# A nanobody against a Sphingomonadaceae nuclease

The target is a nuclease (SNase domain protein) from Sphingomonadaceae.

Target sequence: MRLALLLPLFLIGCCSQPTQGTADQASFAAAARAIDGDTLSVDFRLLGLDAPEKRQLCANDQGWWPCGKAAQDYLARALRDQEVRITLASGRTYRRRVATVEVSGVDLGERLIAAGLAVPAVQYLKSDPDRATRYQRAFATAKKAEAGMHAGRWIEPAKWRRGERLSCEARVSRRGKGPDTRTGPA

Starting nanobody, numbered sequentially along the chain: QVQLQESGGGLVQPGGSLRLSCAASGFTFSNNSMYWVRQAPEKGLEWVSTINADGSTTYYKDSVKGRFTVSRDNAKNTLYLQMNSLKPEDAAQYYCAKARLIVDGMTFTRRLRAYRGQGTQVTVSS

Structure prediction before any mutation:
């Protein structure tokens, strides 16, 4: 009711965490490195999650579906005509840079996990426990809602990279084309 | 569509000063970090300076720190670069830029070249 009560509590809570207030500064560092190492471009992946590979298929009660392409399309739509904030993680530990991305103040990685289109990789979030908690909660919520991949069966992206496949996916991959909805794989 | 137009270049003696301007339209200028880049014949495009959306944070290539100052006027949708103590190695075509973010699979590519103007020439002659 009184301004003093609202002002100190929210200012302290909101303003006392400068780690999120430096997102533009980390974006400047990313741009500088890109200019120095590439003619004005930088490639990165999202920090703290793993997503189905571009060609990966998942299964549900309708058959199989291109969950890798679905994850890519989700990201492309979320970024279209939007203002984004990119925060690069320090160092390049996996031959590519990693970053977090916010779209209109919302963590894009958390949104992808909540849609059932990625899994947390919290081993990469040891220095950011609040983000690790948010990603684990988003995953639990997505699983409970049977969102995306959670509507059926899927291979962990790391295992898929090592060659593991769903049986329906192996049949479709040998034919070299997308889903066939006429009969389904079952 | 994003449009950027640079102006304010010219011929200057070593040690002189120039102020570049960049008029922006076709996007919400006040929500975007902005960049100055330059291109000399032997070097390709090179990053010079960055300023965040509200103008509170600036970054500079090491060779221009202390000599160049980036600023912005969000009410006029205009980006500026004050260049002091100019050296022959600063001679280049100068561009303002906005980043574009592209996704391919799970790889994000940020490109500054995709959104830049025609540029303005800075020539430093002794």
């Amino acid at each position: 009711m009184r301004l003093a009560l609202l002002l100190p509590l929210f200012l302290i809570g909101c303003c006392s965490q400068p780690t999120q207030g430096t997102a533009d500064q980390a974006s400047f560092a990313a741009a500088a490195r890109a200019i120095d190492g590439d003619t004005l471009s930088v490639d990165f992946r999202l920090l703290g999650l793993d997503a189905p590979e571009k060609r990966q298929l998942c299964a549900n009660d309708q058959g199989w579906w291109p969950c890798g392409k679905a994850a890519q399309d989700y990201l492309a739509r979320a970024l279209r005509d939007q203002e984004v904030r990119i925060t690069l993680a320090s160092g390049r530990t996996y031959r590519r840079r990693v970053a977090t991305v916010e779209v209109s103040g919302v963590d894009l990685g958390e949104r992808l996990i909540a849609a059932g289109l990625a899994v947390p990789a919290v081993q990469y979030l040891k220095s950011d426990p609040d983000r690790a908690t948010r990603y684990q909660r988003a995953f639990a919520t997505a699983k409970k809602a049977e969102a995306g991949m959670h509507a059926g069966r899927w291979i962990e992206p790391a295992k898929w990279r090592r060659g593991e496949r769903l049986s329906c996916e192996a049949r479709v991959s040998r034919r070299g084309k997308g889903p066939d909805t006429r009969t389904g794989p079952a | 569509q994003v449009q950027l137009q640079e102006s304010g270049g010219g011929l200057v003696q070593p040690g002189g000063s120039l102020r570049l301007s960049c008029a922006a339209s076709g996007f919400t200028f006040s929500n975007n970090s902005m960049y100055w880049v330059r291109q000399a014949p032997e070097k390709g495009l090179e990053w010079v300076s960055t300023i965040n959306a509200d103008g509170s944070t600036t970054y500079y290539k090491d060779s221009v720190k202390g000599r160049f100052t980036v600023s912005r006027d969000n009410a006029k949708n205009t980006l500026y670069l004050q260049m002091n103590s100019l050296k022959p190695e600063d001679a280049a075509q100068y561009y303002c830029a906005k980043a574009r973010l592209i996704v391919d699979g799970m790889t994000f590519t940020r490109r500054l070249r995709a959104y830049r103007g025609q540029g303005t020439q800075v020539t430093v002659s002794s």

All structures and binding outcomes described here come from computation, not from experiment.

## The CDR3 loop

The first variant combines R111G and R113V in the nanobody's CDR3 and ranks far lower than the starting design, which remains the incumbent. Both arginines only graze target L40, with R111 also brushing S41, yet the variant cannot be placed reliably on the target. Such light contacts do not explain so large a loss.

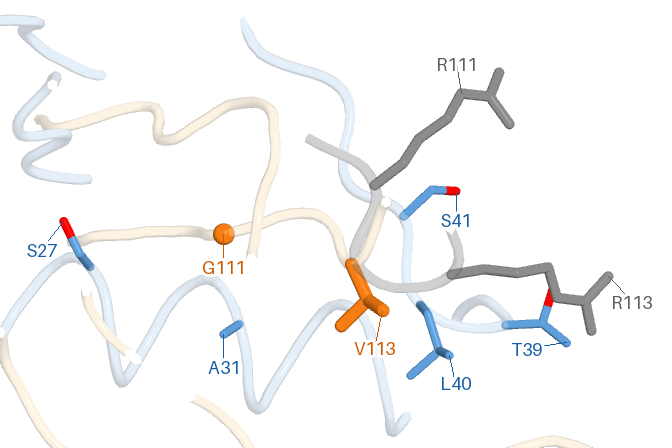
R111G and R113V overlaid on the incumbent's pose near target L40 and S41, with old side chains gray, new ones orange and target residues blue. Dashes in these pictures mark polar contacts in a single prediction; the text counts only contacts that most of the models share.

V103Y, earlier in CDR3, comes out far behind in the prediction. The valine rests against L75 in a target helix, whereas tyrosine leaves the binding pose uncertain. The ring is probably too large for this space.

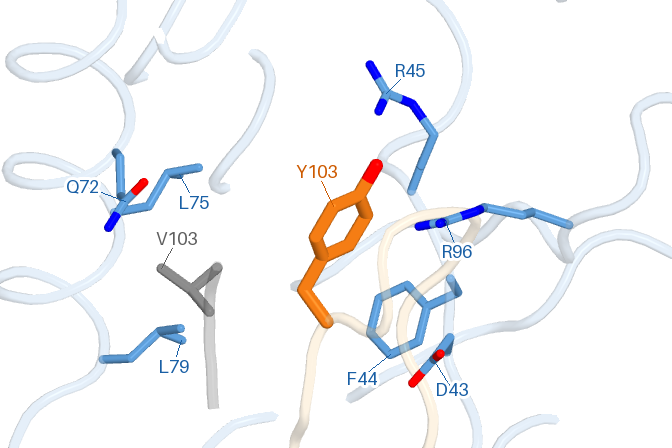
V103Y overlaid on the incumbent's pose near target Q72, L75 and L79.

Pairing T57N in CDR2 with G105Y in CDR3 gives a much lower rank. Binder T57 has no persistent target contact, while the backbone of G105 hydrogen-bonds to target Q72. No dependable pose emerges for the pair. Replacing the glycine is the likelier cause, although this variant cannot separate the two.

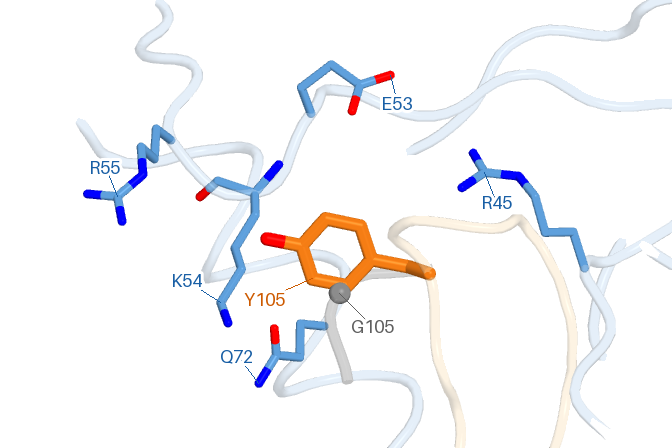
G105Y overlaid on the incumbent's pose near target K54 and Q72.

With M106V, the design ranks lower. The methionine lies in a hydrophobic pocket formed by target A51, L75 and L112, and the valine variant has no clear placement. A short, branched side chain may be unable to reach across this pocket.

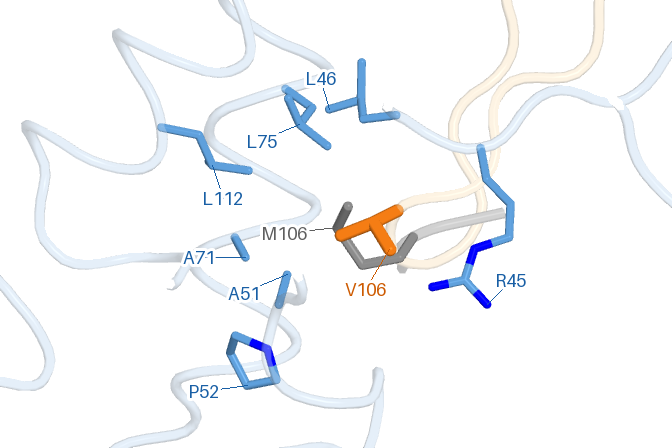
M106V among target A51, L75 and L112.

G105L and M106Q together fall far behind the incumbent. The glycine's hydrogen bond to target Q72 and the methionine's packing give way to an uncertain pose. Bulk at binder position 105, a polar amide in the pocket, or both could be responsible.

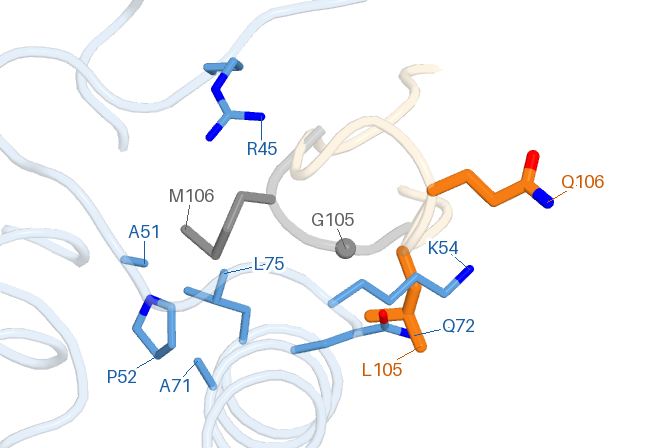
G105L and M106Q overlaid on the incumbent's pose near target A51, Q72 and L75.

The variant carrying V103L and M106E ranks far lower. Both original residues touch target L75, and their replacements yield no trustworthy complex. Burying a glutamate among nonpolar groups is plausibly costly, but the larger leucine may also contribute.

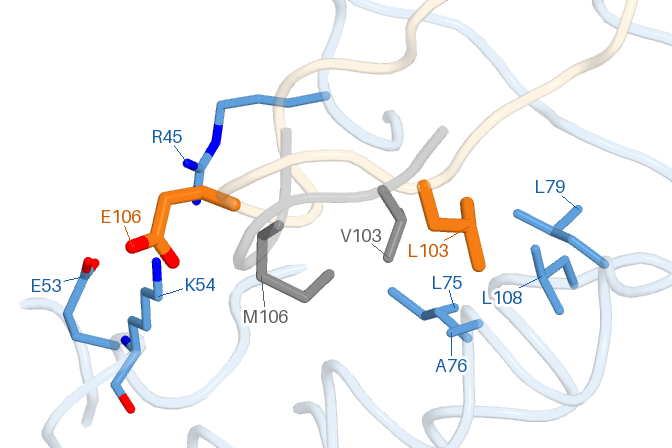
V103L and M106E overlaid on the incumbent's pose near target K54, L75 and L79.

## Along the target strand

F108I, in CDR3, comes out ahead in the prediction and becomes the incumbent. Like phenylalanine, isoleucine forms a main-chain hydrogen bond with target F44 and sits against F44, L46, L75 and L79, though it no longer reaches target L108. Its neighbors shift too: binder L101 trades target F44 and I86 for V84, binder V103 gains target Q72, and binder M106 trades target L112 for A71. A smaller hydrophobic side chain may let the loop settle more comfortably between strand and helix.

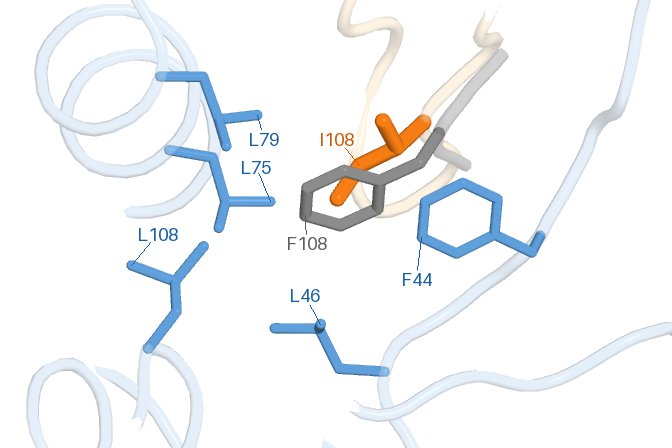
F108I among target F44, L46, L75, L79 and L108.

Adding R111D ranks the design higher, and this substitution is also carried forward. The aspartate, like the arginine, only skims target L40 and S41. The gains appear elsewhere: binder N31 hydrogen-bonds to the backbone of target D81, while binder Y59 and R113 meet target A29 and L40, respectively. Local contacts do not explain the result, but a negative charge between binder R110 and R113 might ease repulsion within the loop.

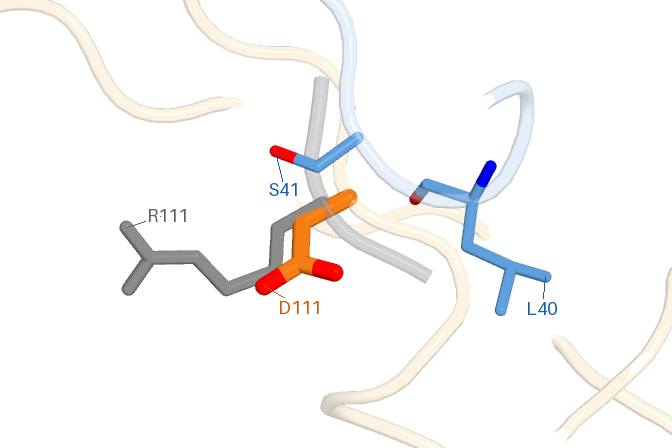
R111D beside target L40 and S41.

The combination of G105F and T109N comes out far behind. In the incumbent, these positions hydrogen-bond to target Q72 and D43, respectively, whereas the variant lacks a reliable pose. A crowding ring or an altered polar group could each disturb the fit.

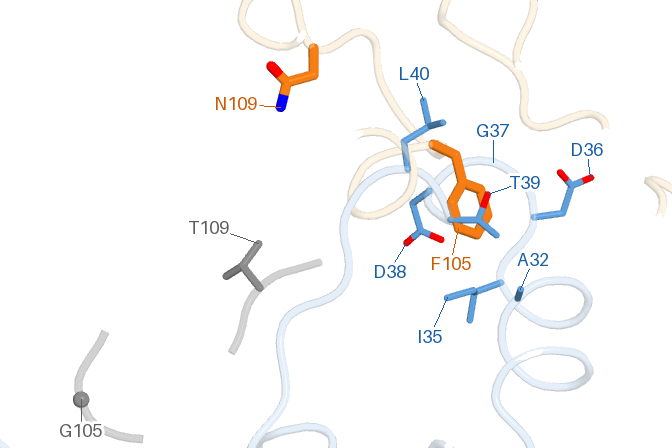
G105F and T109N overlaid on the incumbent's pose, with target I35, D36 and L40.

T107S ranks about level with the incumbent and is not kept. Either residue hydrogen-bonds to target R45, although the variant loses the contact between binder Y59 and target A29. Serine retains the hydroxyl, and threonine's extra methyl group appears to add little.

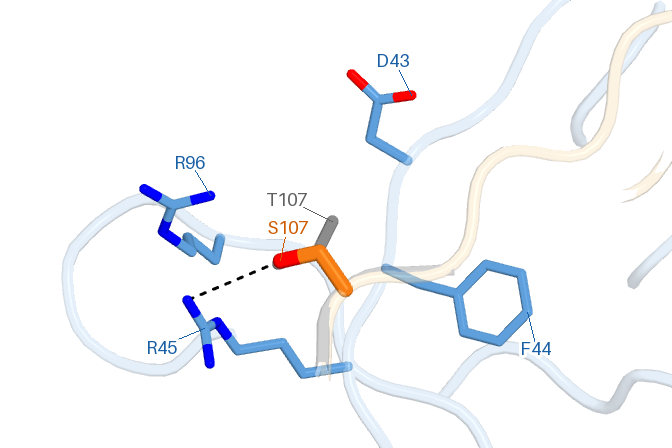
T107S beside target D43, F44 and R45.

## Around the strand and helix

M106F ranks lower. Phenylalanine keeps the methionine's contacts in the incumbent, with target A51, A71, L75 and L112, and adds L49. Touching more residues therefore need not improve a design. The contacts alone do not account for the drop, but a flexible chain may fit this pocket with less strain than a rigid ring.

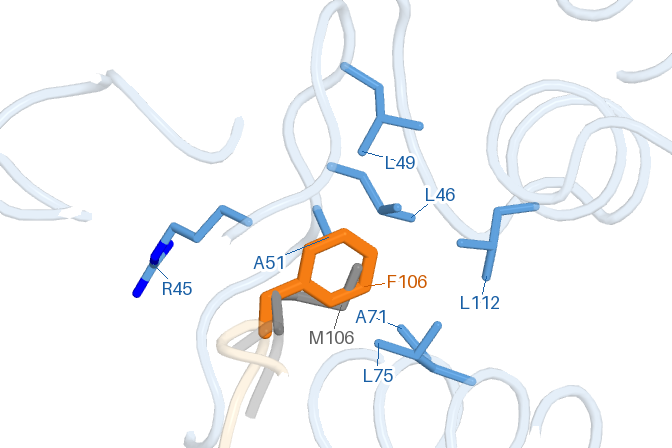
M106F among target L49, A51, A71, L75 and L112.

A53K in CDR2, together with T107M, puts the design far behind in the prediction. Binder A53 lies against target E83 and binder T107 hydrogen-bonds to target R45, but the variant's placement is unresolved. Lysine might seem a natural partner for glutamate, yet it may lack room, and methionine removes a hydroxyl. Neither substitution can be singled out.

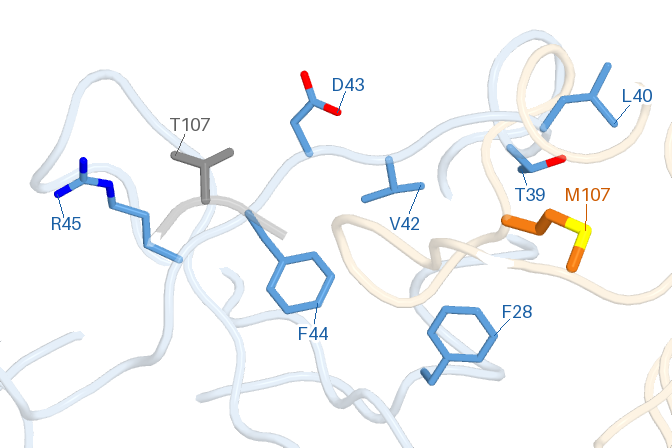
T107M overlaid on the incumbent's pose near target D43, F44 and R45.

R110Y leaves the rank essentially unchanged, so the arginine stays. Tyrosine preserves the packing against target F28, V42 and I86 and the main-chain hydrogen bond with V42, but loses a hydrogen bond to the T39 backbone. Meanwhile, binder V37 meets target L40, and the backbone of binder A53 bonds to target E83. The main chain may matter more here than the side chain.

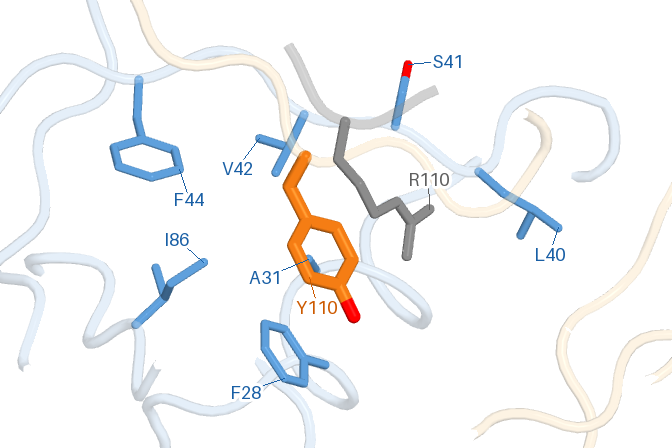
R110Y beside target F28, V42 and I86.

With G105S, the design comes out behind. Serine keeps the backbone hydrogen bond to target Q72 and adds contact with K54, so no lost interaction explains the result. The loop may need a conformation, or a close approach to the target, that glycine allows most easily.

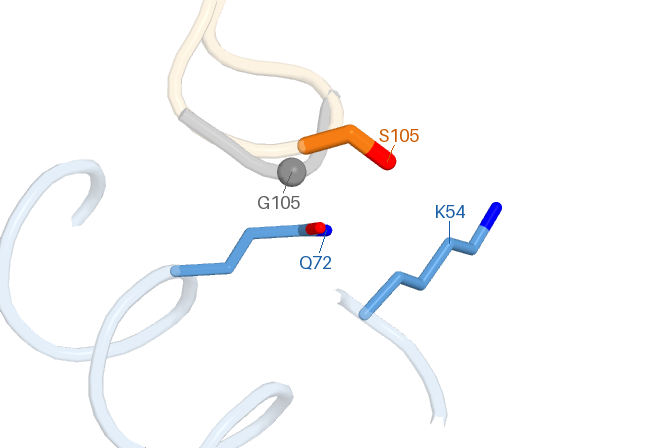
G105S beside target K54 and Q72.

G105I ranks far lower. Where glycine bonds to target Q72, isoleucine gives no credible pose. This single substitution shows that a bulky residue here is enough for a large drop, consistent with the pairs containing tyrosine, leucine or phenylalanine at this position.

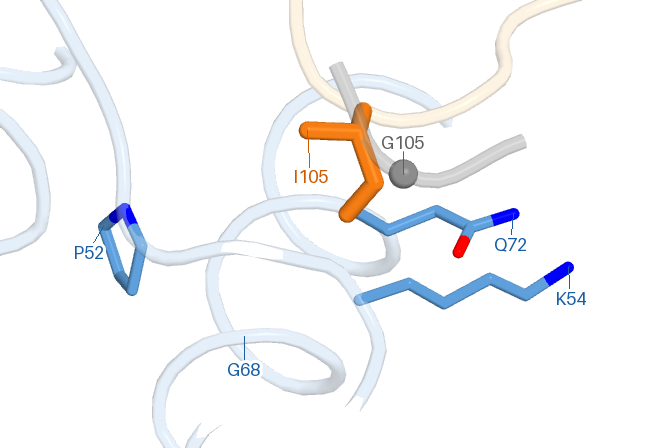
G105I near target P52, K54, G68 and Q72.

## The flanks of CDR3

L101Y and I108M together rank higher, and both enter the incumbent. Tyrosine retains leucine's contacts with target L79 and V84 and extends to I86. Methionine keeps the main-chain bond with target F44 and the packing against F44, L46, L75 and L79, adding R45. Elsewhere, the backbone of binder A53 gains a hydrogen bond to target E83, while binder Y59 leaves target A29. The pair probably covers the hydrophobic surface more fully, but neither substitution can take the credit alone.

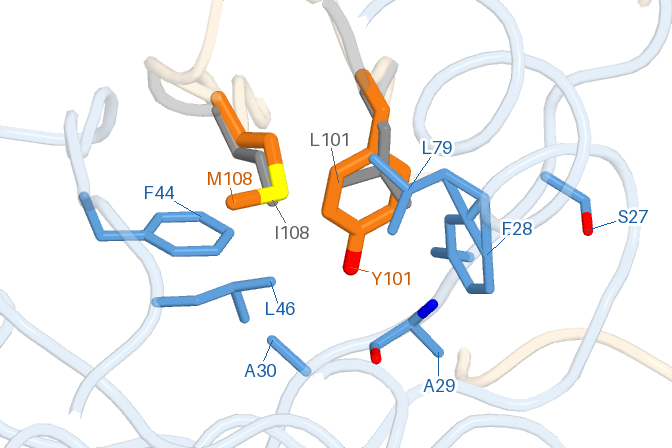
L101Y and I108M with target F44, L46 and L79.

R110Q comes out roughly even and is not adopted. Glutamine maintains the main-chain bond with target V42 but gives up the arginine's current contact with target I35. Binder S33 and A53 also lose their hydrogen bonds to target E83. As with tyrosine, the preserved backbone pairing may explain the tolerance.

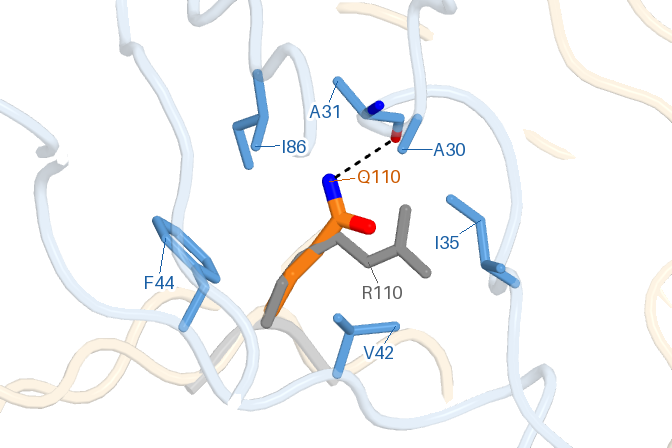
R110Q near target I35 and V42.

R113Y drops the design far behind the incumbent. The arginine leans on target L40, presumably through its aliphatic stem, and with tyrosine no well-defined complex is predicted. Its flexibility or charge may be needed at the base of the loop, which would also fit the earlier pair containing R113V.

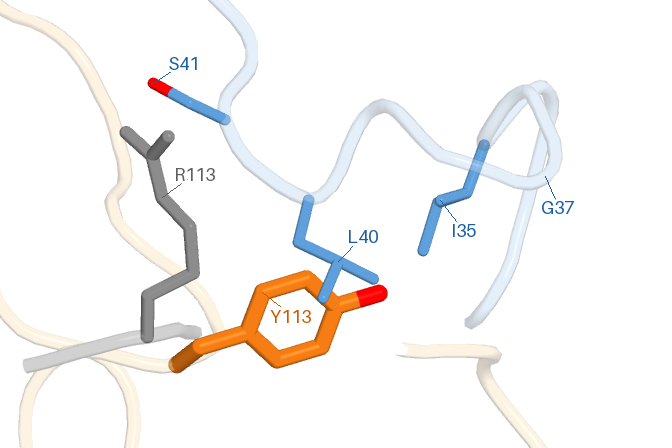
R113Y overlaid on the incumbent's pose near target I35, G37, L40 and S41.

## The whole interface

The best design carries L101Y, F108M (by way of F108I) and R111D, and it ranks far higher than the start, with a confidently predicted interface.

Final sequence: QVQLQESGGGLVQPGGSLRLSCAASGFTFSNNSMYWVRQAPEKGLEWVSTINADGSTTYYKDSVKGRFTVSRDNAKNTLYLQMNSLKPEDAAQYYCAKARYIVDGMTMTRDLRAYRGQGTQVTVSS

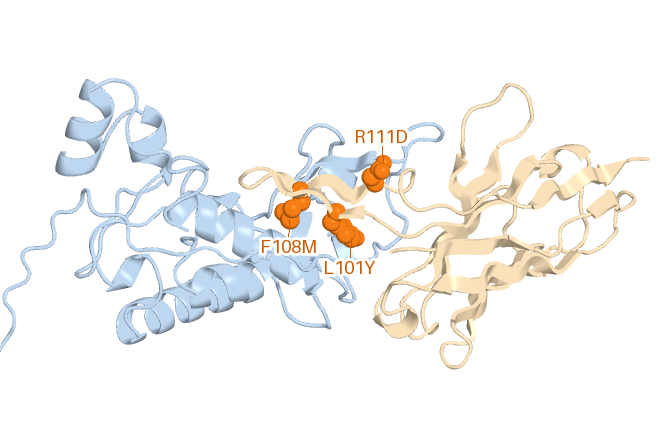
The final complex, with the target pale blue, the binder pale orange and the side chains that differ from the start as orange spheres.

The predictions favor a CDR3 that pairs its backbone with the target strand and lays hydrophobic side chains against the adjoining helix. Binder positions 108, 110 and 112 make main-chain hydrogen bonds with target F44, V42 and L40. Around target L75 and L79, the preferred binder residues are a compact valine at 103, a flexible methionine at 106 and a nonaromatic hydrophobe at 108, with the best result from M108 alongside Y101.

Polar contacts border this core in the model. Binder D104 forms a salt bridge with target K54, binder T107 and T109 hydrogen-bond to target R45 and D43, and CDR1 engages target D81 and E83. On the binder, aspartate is favored over arginine at 111, serine is tolerated at 107, and tyrosine or glutamine at 110.

The predictions also favor keeping binder G105 and R113. They weigh against a side chain at 105, especially a bulky one, against tyrosine at 103 or 113, and against valine or phenylalanine at 106. Polar residues at 106 look unfavorable too, although that evidence comes only from paired substitutions.